# Reshaping a nanobody against a Streptomyces I36 protein

The target is a Streptomyces protein of peptidase inhibitor family I36, possibly a single domain of it.

Target sequence: MKDKMIISKRAVQTAVAVACAVFGLAGPASASTAGANACTSGNSCASISGLTGHAAANNNGADCAYKNLCLYTGTNYTGTRYDLYSCKTYYLLKWYGNGSYVNNETANAVANYYDENGGYLHSDVPGMKSGQMDYSPVWSVRNC

Starting nanobody: EVQLVESGGGLVQAGGSLRLSCVASGITISNDLAAWYRQPPGNERDWVATIRNGFRSYADSVKGRFTVSRDNAKNTLYLQMNSLEPEDTATYYCWDSKHQIWGQGTLVTVSS

Numbering is sequential along each chain. The site combines strand residues, including target N112, S123 and M128, with neighbouring loops. The binder's L33 rests against target V110, S123 and V125, and its W95 against N108, V110 and V125. Binder W47 and T50 meet M128, Y37 hydrogen bonds to the P126 backbone, and R52 lies against Y120 while hydrogen bonding to N112.

Every structure and every gain, loss or tie below is computed, not measured. Each mutant is built on and compared with the baseline, the best design so far. Mutations always refer to the binder.

## 1. F55->K/S57->Y/Q100->N

Probably, F55->K/S57->Y/Q100->N leaves the binder holding the target far less tightly. In CDR2, F55 has no stable contact and S57 grazes target M128, while Q100 in CDR3 grazes N108. The mutant has no reliable pose, so we cannot read its contacts or blame one mutation.

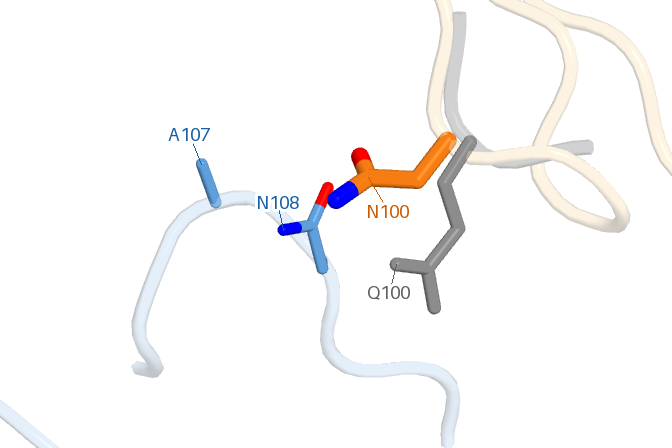
Q100->N overlaid on the baseline pose near target A107 and N108, with the old side chain gray, the new one orange and target residues blue. These views use one predicted model apiece and draw its polar contacts as dashes; the discussion ignores those that don't recur across predictions.

## 2. S57->Y

S57->Y alone appears, in the model, to impair binding severely. A large aromatic ring replaces the small serine beside target M128, and no dependable pose emerges. The starting design may be unable to accommodate that bulk.

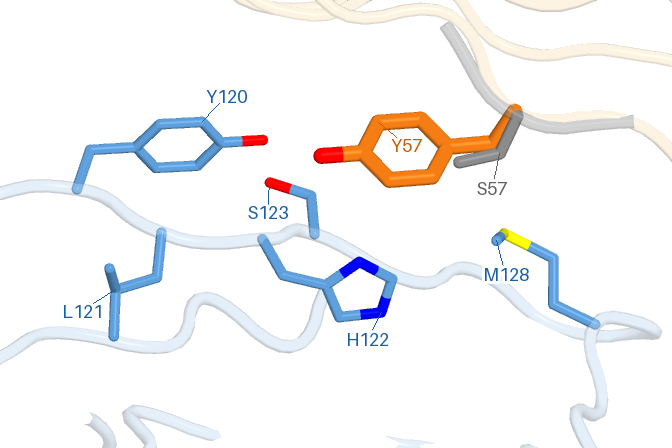
S57->Y overlaid on the baseline pose near target H122, S123 and M128.

## 3. R52->L/S57->E

Relative to the baseline, R52->L/S57->E greatly weakens the predicted association. Leucine cannot reproduce R52's hydrogen bond to target N112, and glutamate brings a charge near the nonpolar M128. Either could hurt, but the pose is too uncertain to tell.

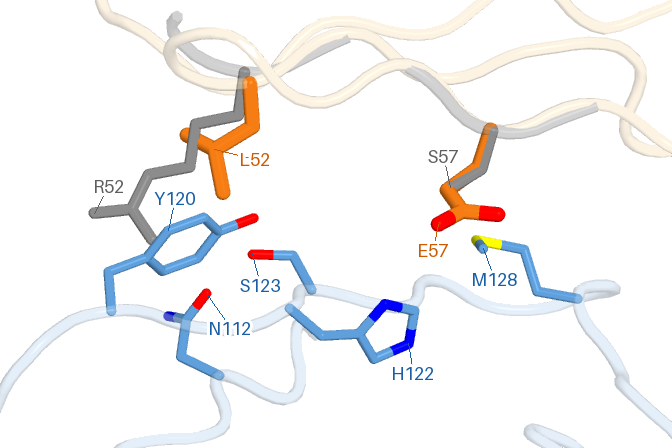
R52->L/S57->E overlaid on the baseline pose near target N112, Y120 and M128.

## 4. F55->K

Our model estimates that F55->K sharply diminishes binding. A flexible, charged chain replaces an aromatic ring, and the complex loses its well-defined pose. Since F55 has no lasting target contact, the contacts do not explain this.

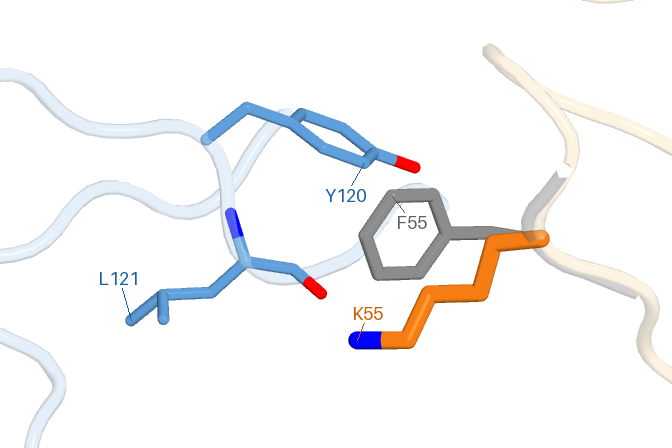
F55->K overlaid on the baseline pose near target Y120 and L121.

## 5. T50->W/R52->T/F55->W

T50->W/R52->T/F55->W may render the binder far less potent, by prediction, and yields no trustworthy pose. Tryptophan could crowd the spot where T50 meets target M128, and threonine lacks R52's reach toward N112 and Y120. The share of each CDR2 mutation is unknown.

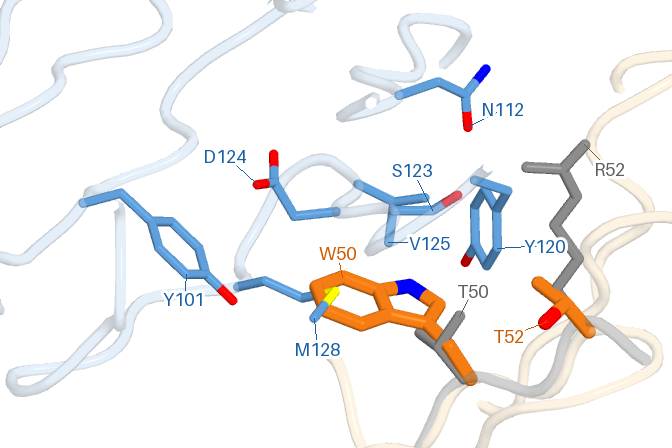
T50->W/R52->T overlaid on the baseline pose near target N112, Y120 and M128.

## 6. S97->T

Probably, S97->T leaves the modelled binding much looser, again without a reliable pose. S97 in CDR3 only brushes target V110. Threonine adds just a methyl group, so space may be tight here, or the loop may resist a branched side chain.

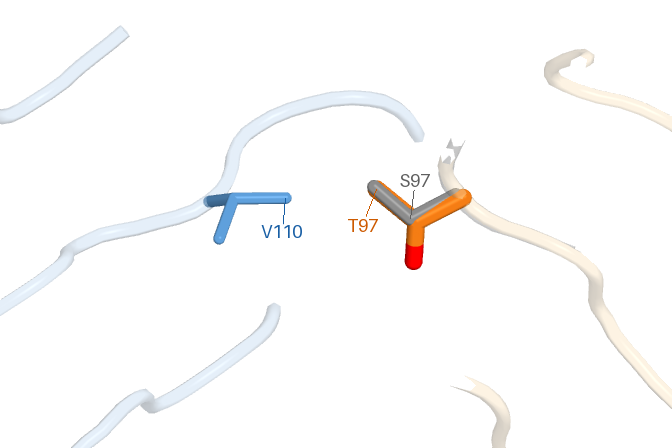
S97->T overlaid on the baseline pose near target V110.

## 7. Q100->T

Q100->T appears to have little effect on predicted binding. The shorter threonine settles against target N108, which glutamine only skims, but this contact brings no clear gain. The starting design remains the baseline.

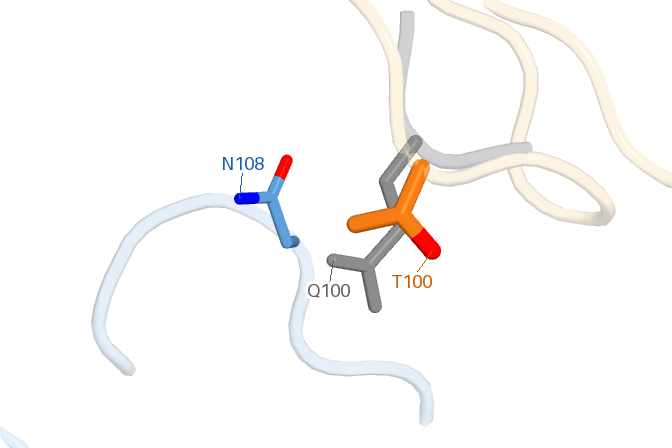
Q100->T beside target N108.

## 8. A34->L/F55->K/Q100->N

Relative to the baseline, A34->L/F55->K/Q100->N strengthens the computed association. K55 hydrogen bonds to target H122, and N100 fits against N108. Position 34 in CDR1 has no stable target contact before or after, so any effect of leucine is presumably indirect.

F55->K fares badly alone, which shows how much context matters, though no single mutation can take the credit here. All three enter the baseline.

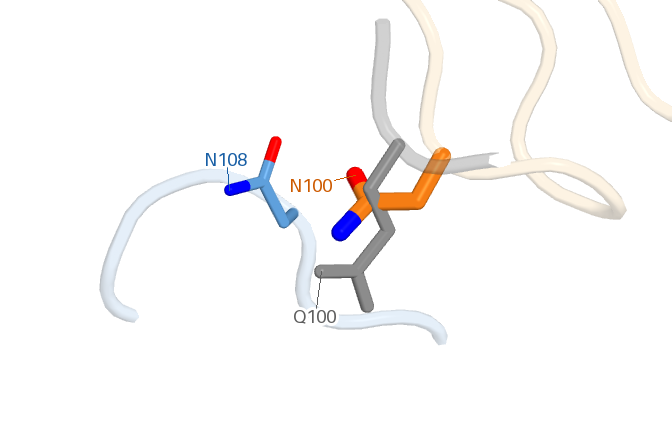
Q100->N beside target N108.

## 9. L33->I/S57->W

Our model estimates that L33->I/S57->W leaves binding about the same. W57 lies against target H122 and M128, and binder T50 gains contact with M128. In CDR1, however, I33 only grazes S123 and V125, where leucine sits snugly. A gain and a loss may cancel. Neither mutation is kept.

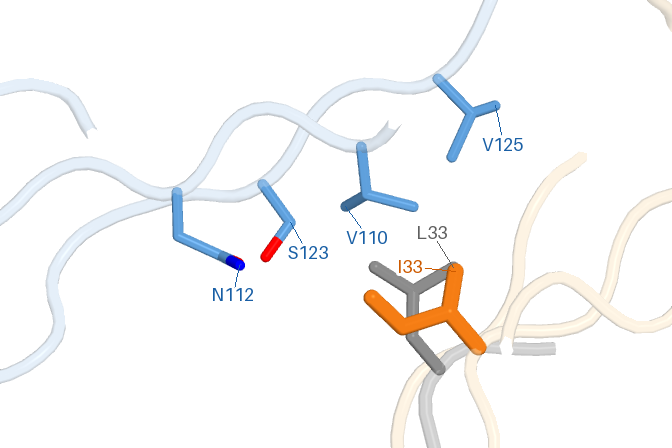
L33->I among target V110, N112, S123 and V125.

## 10. S57->Y/S97->A

S57->Y/S97->A may render the binder more potent, according to the prediction. Y57 rests against target H122 and M128 and hydrogen bonds to H122, a pairing that suits a ring bearing a hydroxyl. A97, like serine, just brushes V110. Binder T50 gains contact with M128, while L33 loses S123.

The tyrosine that fares poorly in the starting design now fits, perhaps helped by A97 or the earlier mutations. Both mutations join the baseline.

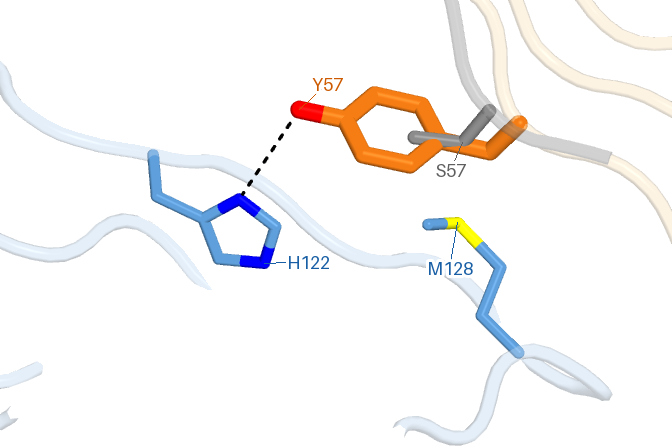
S57->Y beside target H122 and M128.

## 11. W95->F

Probably, W95->F leaves the predicted grip far weaker, and no credible pose remains. W95 in CDR3 covers target N108 and V125 and hydrogen bonds to N108. Phenylalanine is smaller and lacks the indole NH, so both size and hydrogen bonding may matter.

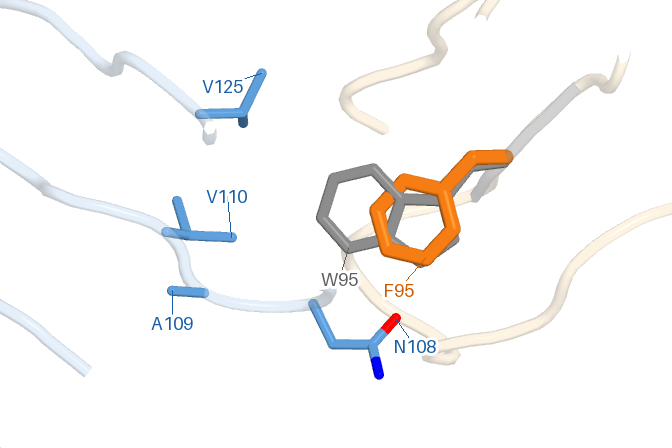
W95->F overlaid on the baseline pose near target N108, V110 and V125.

## 12. Y57->I/N100->Y

Y57->I/N100->Y appears to impair modelled binding. I57 keeps target M128 but loses the packing and hydrogen bond with H122, while Y100 meets N108 as asparagine does. Binder K55 regains its bond to H122 and L33 picks up V110 and S123, evidently without compensating. Losing the ring at 57 is a plausible cause, though Y100 may contribute.

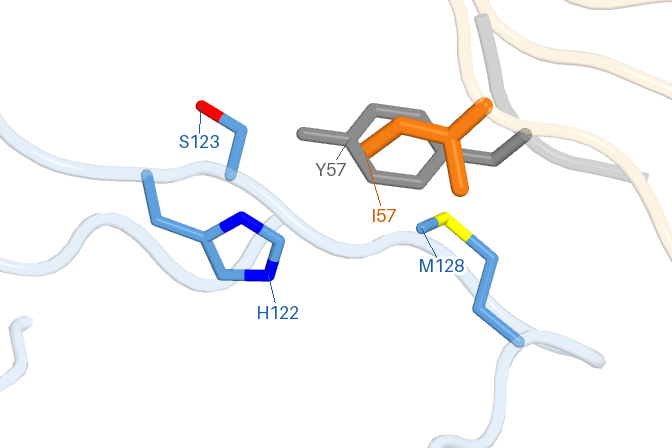
Y57->I near target H122, S123 and M128.

## 13. K98->T

Relative to the baseline, K98->T strengthens the predicted association. Neither residue at this CDR3 position has a persistent target contact. Elsewhere, binder L33 gains target V110 and S123, while R52 loses its hydrogen bond to N112. The effect seems indirect, perhaps through loop shape or the removed charge. This mutant becomes the baseline.

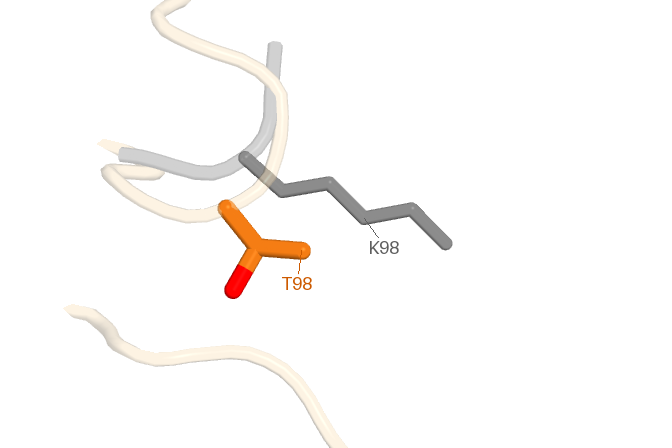
K98->T, with no target residue close enough to draw.

## 14. L33->M/Y57->F/N100->Y

Our model estimates that L33->M/Y57->F/N100->Y greatly diminishes binding. M33 trades target V110 for D124 while keeping S123 and V125. F57 still lies against H122 and M128 but has no hydroxyl for the hydrogen bond, and Y100 stays against N108. The lost hydrogen bond and valine contact are both suspects, and Y100 cannot be excluded.

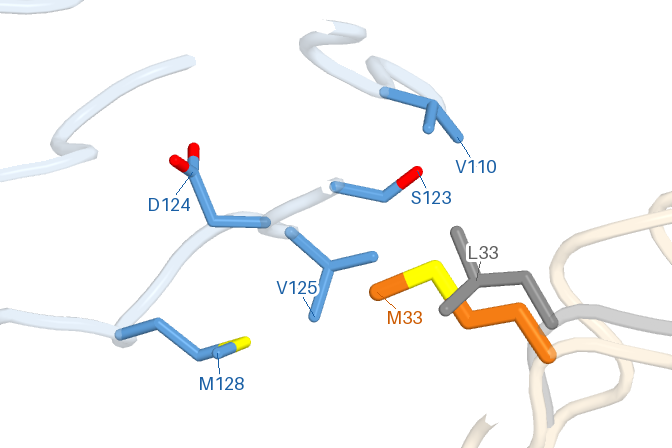
L33->M among target V110, S123, D124 and V125.

## 15. Y57->T

Y57->T may render the binder less potent in the model. Threonine still touches target M128 but no longer reaches H122. Binder K55 bonds to H122 instead, W95 gains V110, and L33 loses V125. This single mutation shows tyrosine's advantage, and suggests that a hydroxyl needs the ring's reach and surface to pay off.

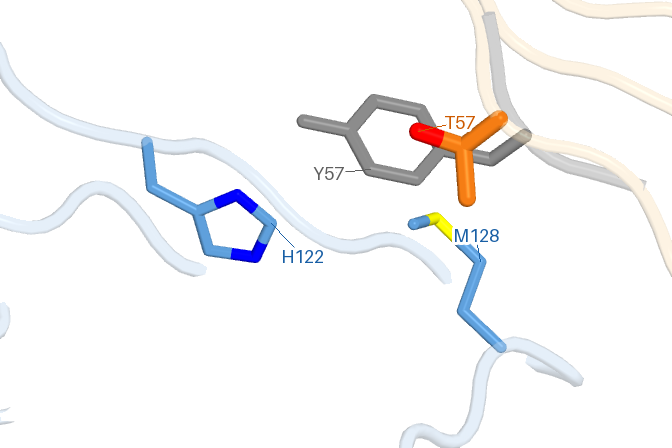
Y57->T near target H122 and M128.

## 16. N53->G

Probably, N53->G leaves the computed binding about as tight. N53 in CDR2 only skims target Y120, and glycine gives up that contact at little apparent cost. The baseline keeps asparagine.

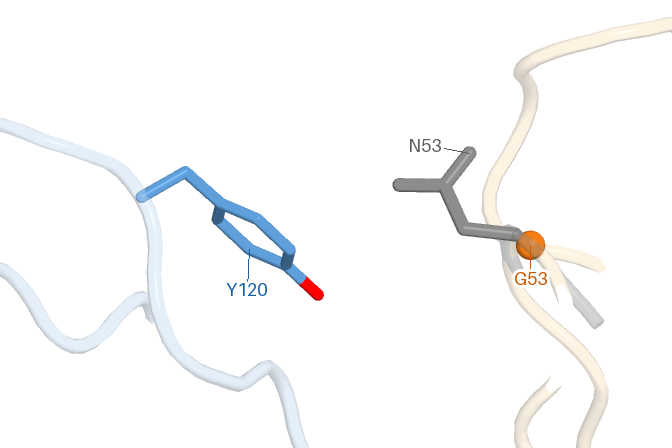
N53->G near target Y120.

## The final design

The best design is mutant 13, which carries A34->L/F55->K/S57->Y/S97->A/K98->T/Q100->N. It is predicted to bind far better than the start, with a confidently modelled interface.

Final sequence: EVQLVESGGGLVQAGGSLRLSCVASGITISNDLLAWYRQPPGNERDWVATIRNGKRYYADSVKGRFTVSRDNAKNTLYLQMNSLEPEDTATYYCWDATHNIWGQGTLVTVSS

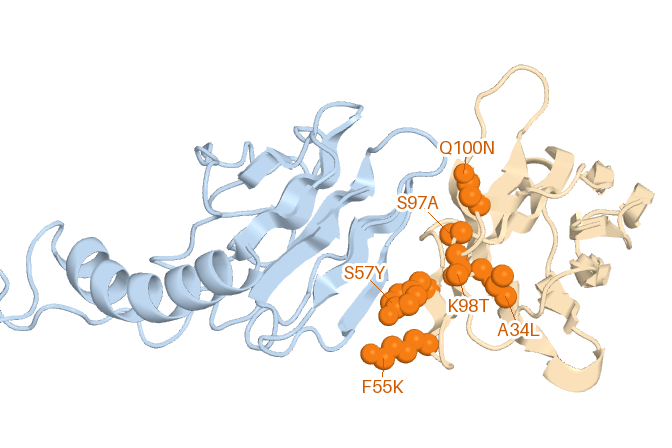
The final complex, with the target pale blue, the binder pale orange and side chains that differ from the start as orange spheres.

## What this target wants

The predictions favor large aromatics that can also hydrogen bond: binder Y57 against target H122 and M128, and W95 against N108 and V125. They favor keeping the nonpolar L33 over V110, S123 and V125, and the long R52 against Y120, now bonded to S123, although neither position is mutated alone.

Binder N100 and framework W102 complete the contacts with target N108. Framework Y37 holds P126, W47 covers G127 and M128, and T50 also meets M128. Of these, Y37, W47 and W102 are untested.

The predictions argue against phenylalanine at 95, threonine at 97 and short side chains in place of Y57, and, less directly, against bulk at 50 or shortening R52. They also favor judging mutations in context: K55 and Y57 each fare badly alone in the starting design yet belong to the best one, and T98 helps without any steady contact with the target.